The nanobody covered a patch near the N-terminus of the toxin YoeB from Candidatus Daviesbacteria, where a loop and neighbouring helical segments presented a mix of hydrophobic, polar and charged side chains. The structures and effects described here were all predicted by computer, and none was tested in the lab.

Target: MNLDPLRPKTVKYLQNHNLTTKFEKQVELLLRDFRHPGLHNELLEPKEFGVRSFRINRSYRALFIYDQDMDTIRIVKITKHYQ

Starting nanobody, numbered sequentially rather than by an antibody scheme: QVQLQESGGGLVQAGGSLRLSCAASGGFSNNYLLAWFRQAPGKAREFAAGIDWRSGSTDYEDSVKGRFTISRDNAKNTMYLQMNSLKPEDTAVYYCAAKFGVLSPLSFPESKLSYWGKGTQVTVSS

Computed backbone of the complex, before any changes:
Amino acid sequence: MNLDPLRPKTVKYLQNHNLTTKFEKQVELLLRDFRHPGLHNELLEPKEFGVRSFRINRSYRALFIYDQDMDTIRIVKITKHYQ
Amino acid sequence: QVQLQESGGGLVQAGGSLRLSCAASGGFSNNYLLAWFRQAPGKAREFAAGIDWRSGSTDYEDSVKGRFTISRDNAKNTMYLQMNSLKPEDTAVYYCAAKFGVLSPLSFPESKLSYWGKGTQVTVSS
Repeated sequence: MNLDPLRPKTVKYLQNHNLTTKFEKQVELLLRDFRHPGLHNELLEPKEFGVRSFRINRSYRALFIYDQDMDTIRIVKITKHYQ
Repeated sequence: QVQLQESGGGLVQAGGSLRLSCAASGGFSNNYLLAWFRQAPGKAREFAAGIDWRSGSTDYEDSVKGRFTISRDNAKNTMYLQMNSLKPEDTAVYYCAAKFGVLSPLSFPESKLSYWGKGTQVTVSS
């Protein structure tokens, strides 16, 4: 399972919120064990769009798409959990 | 989960050459940075050379520049360290180490390396 390169906007967001270390740990876990309980990996509504989220920390989640044909994760955005 | 196995260590005369290998397995991918560290008798373990597996970019400690060359074989998931013009001061246990690195600059602080091999002894005699 591979990870598409992060967009510069996403990298800047992670840096500005001091999330880089925790994000790297969580995405490495996702790539190794997609269903690991510590990820809180959820398929979001509307489910037909195939957007999932995983937990970065208590306050932040990463939204992503899994491309099954390419066996590849693409990070869509980083968001605060309270929404 | 990433597993690293060094090989190629041994005894060599000063001025000689040696090639170390590090085979990576267990969920290894191009998302990792790999490095060689070395620990001389009675000294702290120190960075020697490193490579970004995705880009092929390399970095070297000043004391080994021009003598050591790090390289990779993507097909075998194997990193190499070609060591030329060896000196008695190069005597150490050489370790392969790795970290997951999709956001990190090409940088190898020891505390950030998550996976370590068992090491291979290199002894350079006068």

The binder's CDR3 loop made most of the initial contacts, around the target's Glu24 and Glu28. Each step added mutations to the incumbent, the best design so far.

## Step 1: Phe100Trp and Leu103Tyr

With Phe100Trp and Leu103Tyr, predicted affinity was far lower. The binder's Phe100 had rested against the target's Glu24, Val27, Glu28 and Leu31, while Leu103 lay among target residues including Leu6, Val11, Leu14 and Phe23. The variant could not be placed reliably. Larger, more polar rings may have fitted these mostly greasy sites poorly.

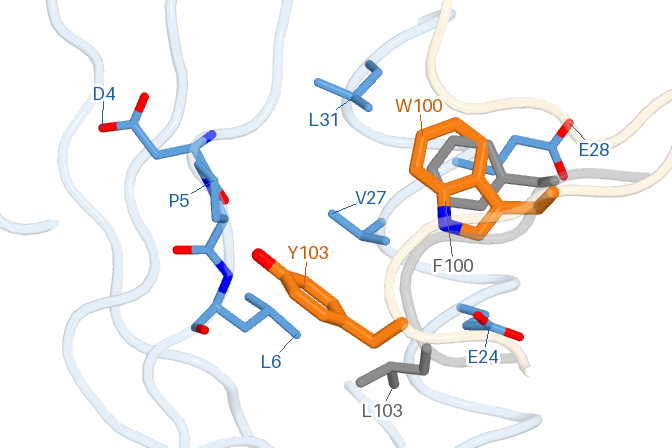
Phe100Trp and Leu103Tyr overlaid on the incumbent's pose, with old side chains gray, new ones orange and target residues, including Leu6, Glu24 and Leu31, blue. Here and below, any dashes link polar atoms that lie close in one sampled model; the discussion ignores those that don't recur across predictions.

## Step 2: Tyr32Asn and Phe100Lys

Tyr32Asn and Phe100Lys sent computed binding sharply down. Both original rings had touched the target's Glu28, with Tyr32 of CDR1 also hydrogen-bonding to it. No clear binding mode remained, suggesting that a positive charge near the glutamates could not replace the aromatic surfaces.

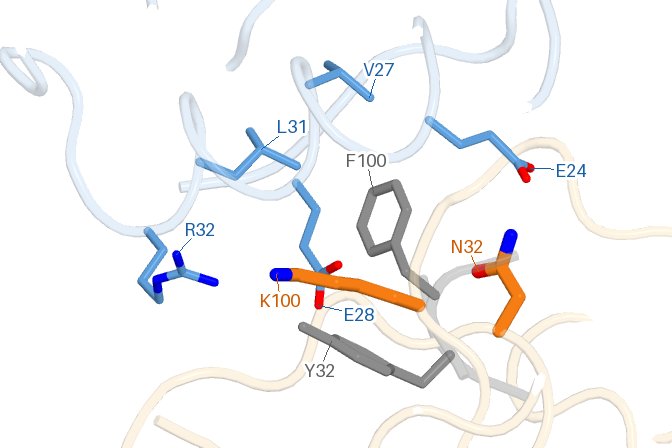
Tyr32Asn and Phe100Lys overlaid on the incumbent's pose near target Glu24 and Glu28.

## Step 3: Phe100Met and Val102Asp

After Phe100Met and Val102Asp, the modelled interface deteriorated badly. Val102 had touched the target's Leu3 and made a backbone hydrogen bond to its Glu24. The new arrangement was uncertain, but aspartate would plausibly suit neither a greasy neighbour nor an acidic one, and methionine lacks phenylalanine's flat face.

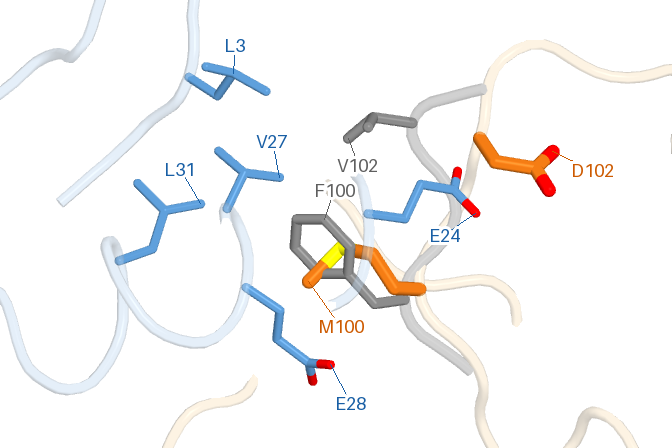
Phe100Met and Val102Asp superimposed on the incumbent's pose beside target Leu3, Glu24 and Val27.

## Step 4: Leu103Phe and Ser107Val

Leu103Phe and Ser107Val left predicted affinity about the same, so the incumbent stayed. Phe103 reached the same target residues as leucine but lost the backbone hydrogen bond to Glu24, and position 107 made no lasting contact either way. New contacts from the binder's Asn30, Asn31 and Arg54 to the target's N-terminal loop may have offset that loss.

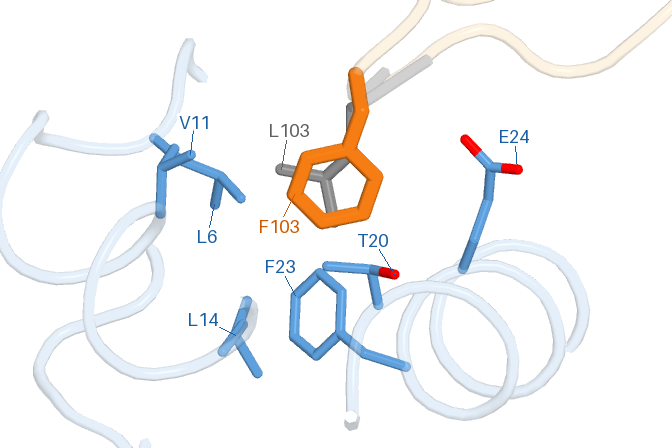
Leu103Phe among target Leu6, Val11, Leu14 and Phe23.

## Step 5: Asn31Trp and Phe100Asp

The Asn31Trp and Phe100Asp variant was expected to be a much weaker binder. Asn31 had only grazed the target's Leu3 and Leu31. No dependable complex emerged, perhaps because tryptophan crowded that edge or because Asp100 faced the target's glutamates with a like charge.

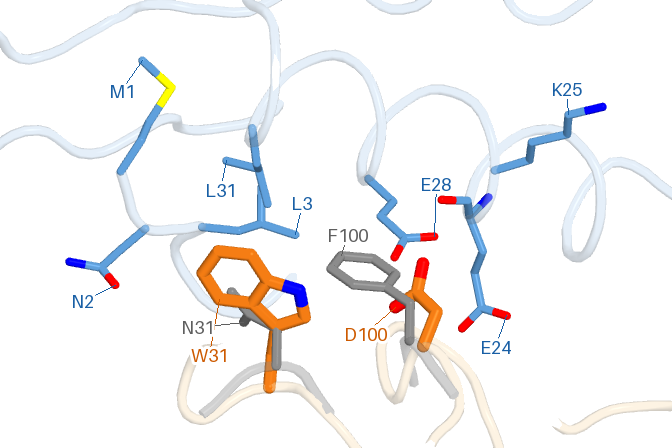
Asn31Trp and Phe100Asp overlaid on the incumbent's pose near target Leu3, Glu24 and Glu28.

## Step 6: Asn30Gln and Tyr115Glu

Asn30Gln and Tyr115Glu lowered computed binding. Asn30 had lightly brushed the target's Asn2, whereas Tyr115 had hydrogen-bonded to its Glu28. The variant's placement was doubtful, but replacing that partner with another acid could have introduced repulsion.

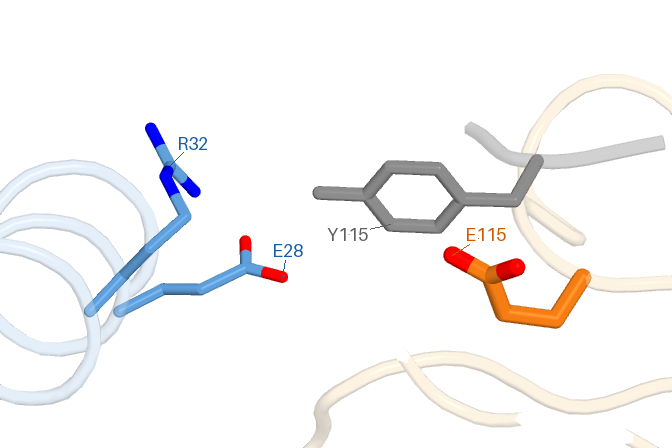
Tyr115Glu beside target Glu28 and Arg32.

## Step 7: Phe100Ser and Tyr115Asp

With Phe100Ser and Tyr115Asp, the modelled interface deteriorated, and its geometry became uncertain. Serine was probably too small to cover the target's Val27 and Leu31 as phenylalanine had, while a charged aspartate could not donate tyrosine's hydrogen bond to Glu28.

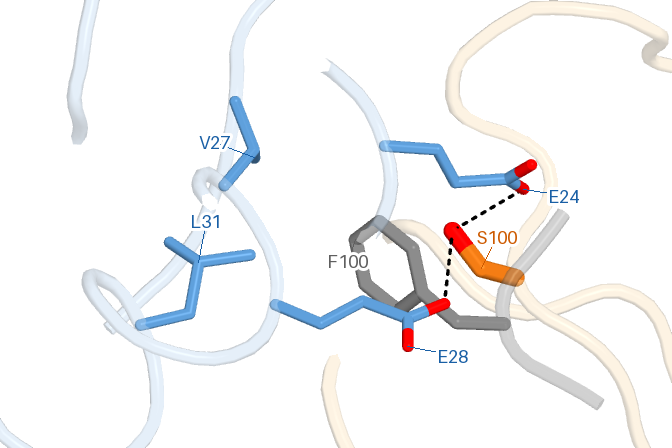
Phe100Ser facing target Glu24, Val27, Glu28 and Leu31.

## Step 8: Val102Asp and Tyr115Asn

Val102Asp and Tyr115Asn gave lower predicted affinity and no trustworthy placement. An acid again replaced the valine next to the target's Leu3 and Glu24. Asparagine can donate hydrogen bonds, but may have been too short to reach the target's Glu28.

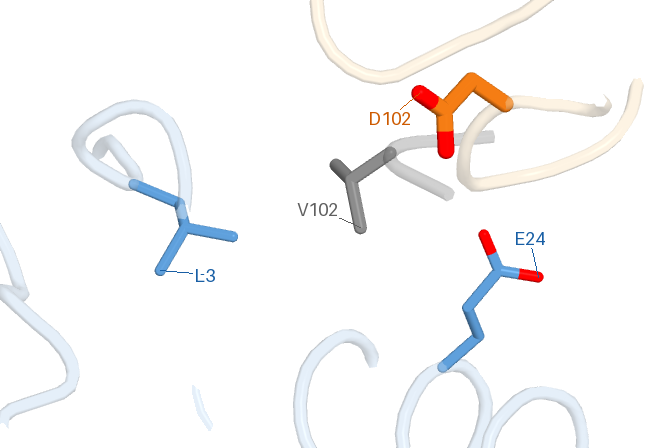
Val102Asp superimposed on the incumbent's pose near target Leu3 and Glu24.

## Step 9: Asn31Ile and Ser104Gly

Asn31Ile and Ser104Gly were expected to make a weaker binder. The new contacts were unclear, but glycine removed the hydroxyl with which Ser104 had bonded to the target's Glu24, and may have loosened CDR3. Any effect of the greasier Ile31 could not be separated from that.

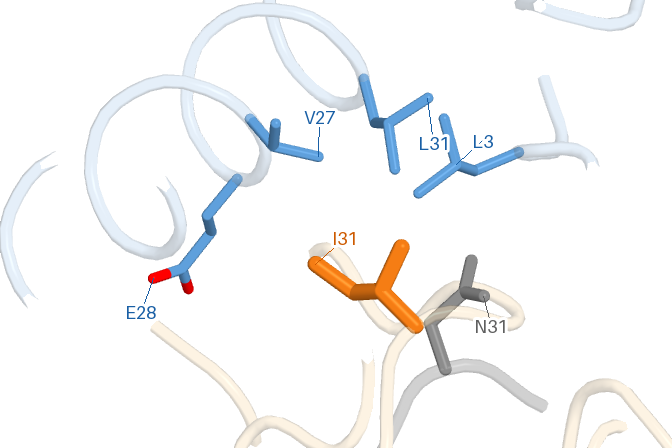
Asn31Ile near target Leu3, Val27 and Leu31.

## Step 10: Asn31Leu and Phe100Tyr

Following Asn31Leu and Phe100Tyr, computed binding went down, with no settled orientation. Tyrosine added only a hydroxyl, which might have been costly to bury against the target's Val27 and Leu31. The binder's new leucine could equally have been responsible.

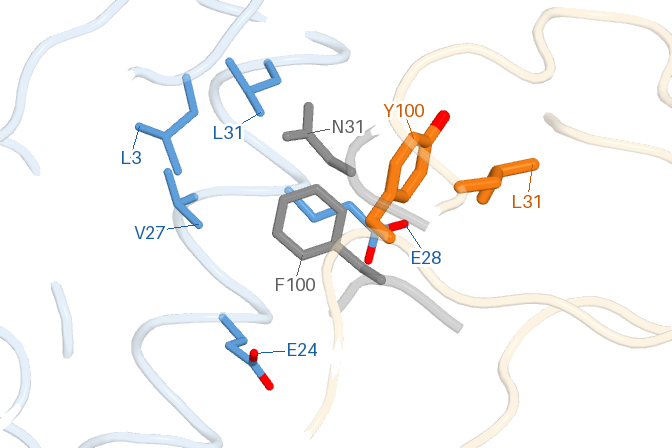
Asn31Leu and Phe100Tyr overlaid on the incumbent's pose beside target Leu3, Val27 and Leu31.

## Step 11: Arg54Ile and Ser104Leu

Arg54Ile and Ser104Leu reduced predicted affinity. Arg54, in CDR2, had skimmed the target's Leu3 and Pro5. The variant's position was unresolved, but leucine at 104, like glycine, offered no side-chain hydrogen bond to the target's Glu24.

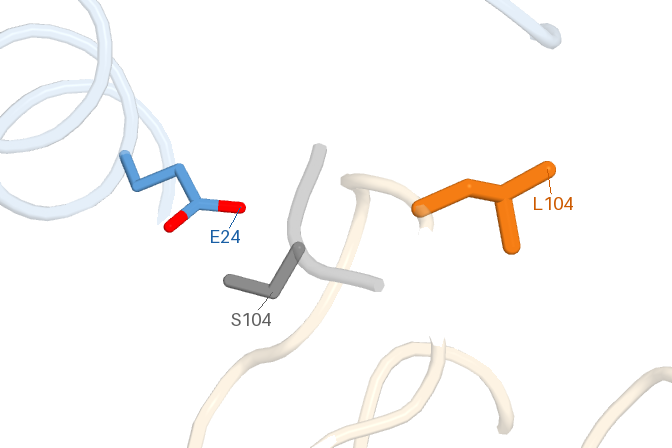
Ser104Leu superimposed on the incumbent's pose next to target Glu24.

## Step 12: Ser29Leu and Gly101Thr

With Ser29Leu and Gly101Thr, the modelled interface improved greatly, and this variant became the incumbent. Before and after, position 29 had no steady target contact and position 101 only brushed the target's Glu24.

The contacts shifted elsewhere. The binder's Lys99 gained a salt bridge to Glu24, and Asn30 a hydrogen bond to the target's Asn2. Val102 moved from target Leu3 to Leu6, while Leu103 lost target Leu14 and Phe23. Replacing a flexible glycine may have steadied CDR3 in a different shape, though neither mutation was tried alone.

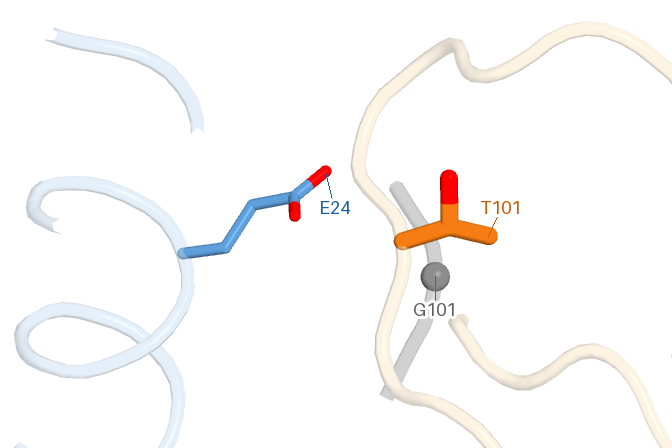
Gly101Thr beside target Glu24.

## Step 13: Phe28Asn and Pro105Glu

Phe28Asn and Pro105Glu made predicted affinity far higher, and both were kept. The binder's Phe28 had made only glancing contact with the target's Met1 and Asn2, whereas Asn28 hydrogen-bonded to Asn2. A small amide seemed to suit this polar partner. Position 105 had no persistent contact, although removing proline could have altered the loop.

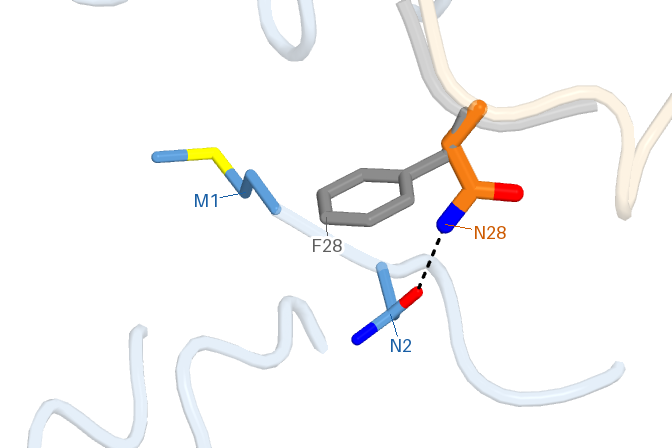
Phe28Asn near target Met1 and Asn2.

## Step 14: Ser57Arg and Lys99Arg

After Ser57Arg and Lys99Arg, computed binding went up, and the pair joined the incumbent. Yet Lys99's salt bridge to the target's Glu24 disappeared, and neither arginine touched the target consistently. The contacts did not explain this gain.

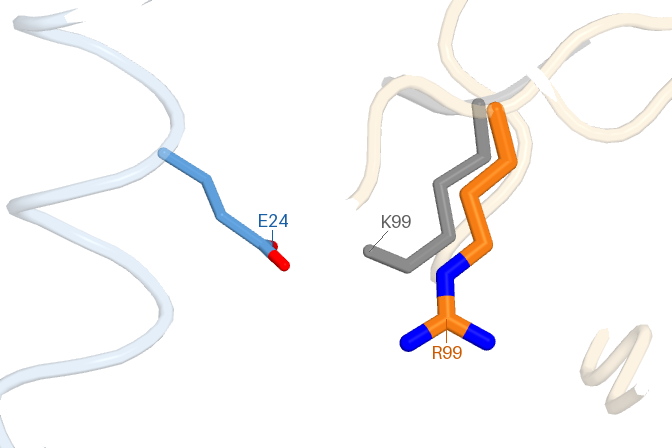
Lys99Arg shown with target Glu24.

## Step 15: Arg54Tyr and Leu103Phe

Arg54Tyr and Leu103Phe were expected to yield a far weaker binder. By now Arg54 hydrogen-bonded to the backbone of the target's Leu3 and lay against its Pro5; tyrosine kept neither contact. The binder's Asn31 also let go of Leu3, while Val102 gained packing there and lost it at target Glu24.

Leu103 had rested only on the target's Thr20, and phenylalanine added Leu6, Val11, Leu14 and Glu24. Since Leu103Phe had been tolerated in step 4, losing Arg54 was the likelier cause, though the surrounding design had changed.

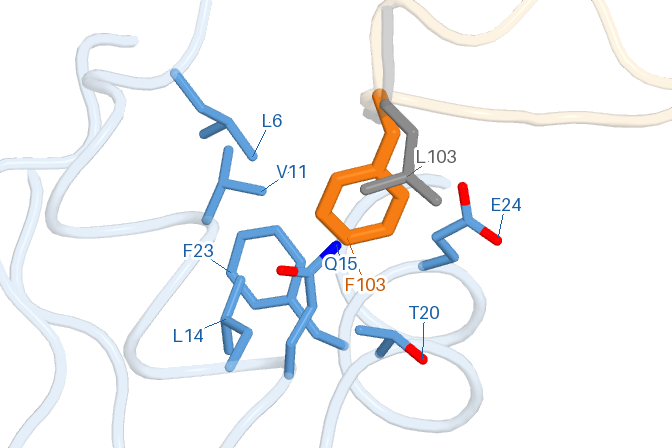
Leu103Phe among target Leu6, Val11, Leu14 and Thr20.

## Step 16: Thr101Ser and Lys112Arg

With Thr101Ser and Lys112Arg, predicted affinity was lower. In the incumbent, Thr101 had come to hydrogen-bond with the target's Glu24, which serine scarcely reached. Arg112 preserved lysine's hydrogen bond to target Thr21, and both it and Arg99 formed salt bridges with Glu24. These apparently did not make up for losing the threonine bond and Asn31's contact with target Leu3.

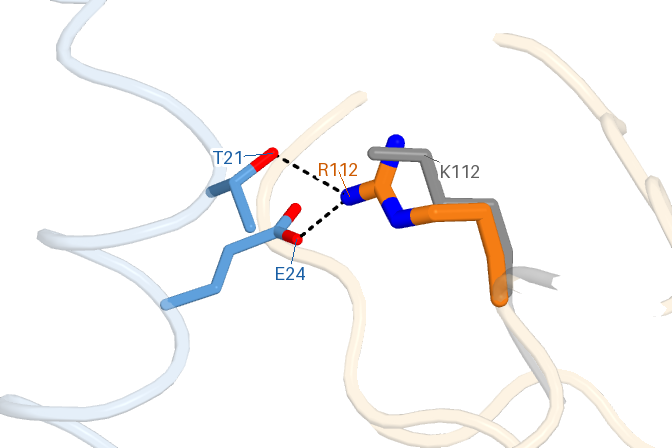
Lys112Arg beside target Thr21 and Glu24.

## What the predictions favored

The best design came from step 14 and was expected to bind far more strongly than the start. It carried Phe28Asn, Ser29Leu, Ser57Arg, Lys99Arg, Gly101Thr and Pro105Glu.

Final nanobody: QVQLQESGGGLVQAGGSLRLSCAASGGNLNNYLLAWFRQAPGKAREFAAGIDWRSGRTDYEDSVKGRFTISRDNAKNTMYLQMNSLKPEDTAVYYCAARFTVLSELSFPESKLSYWGKGTQVTVSS

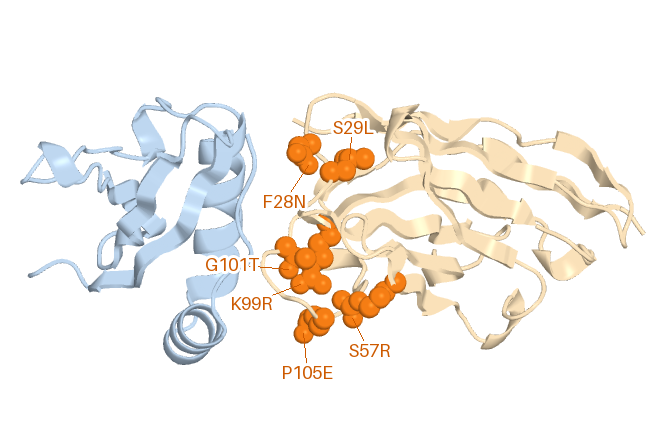
The final complex, with the target pale blue, the binder pale orange and the mutated side chains as orange spheres.

Because mutations came in pairs, preferences at single positions remained inferences. The predictions favored a hydrophobic centre, with the binder's Phe100 against target Val27 and Leu31, Val102 against target Leu6 and Phe23, and Leu103 against target Thr20. Around it they favored hydrogen-bond donors: Tyr32 and Tyr115 for the target's Glu28, Thr101 for its Glu24, Lys112 for its Thr21, and Asn28 and Arg54 for its N-terminal loop.

They disfavored designs that replaced Phe100, Arg54 or Ser104, put bulky hydrophobic residues at binder position 31, or brought acids to positions 100, 102 or 115. Extra salt bridges were no guarantee of higher predicted affinity; the preferred binder covered the greasy patch and met the target's glutamates with uncharged donors.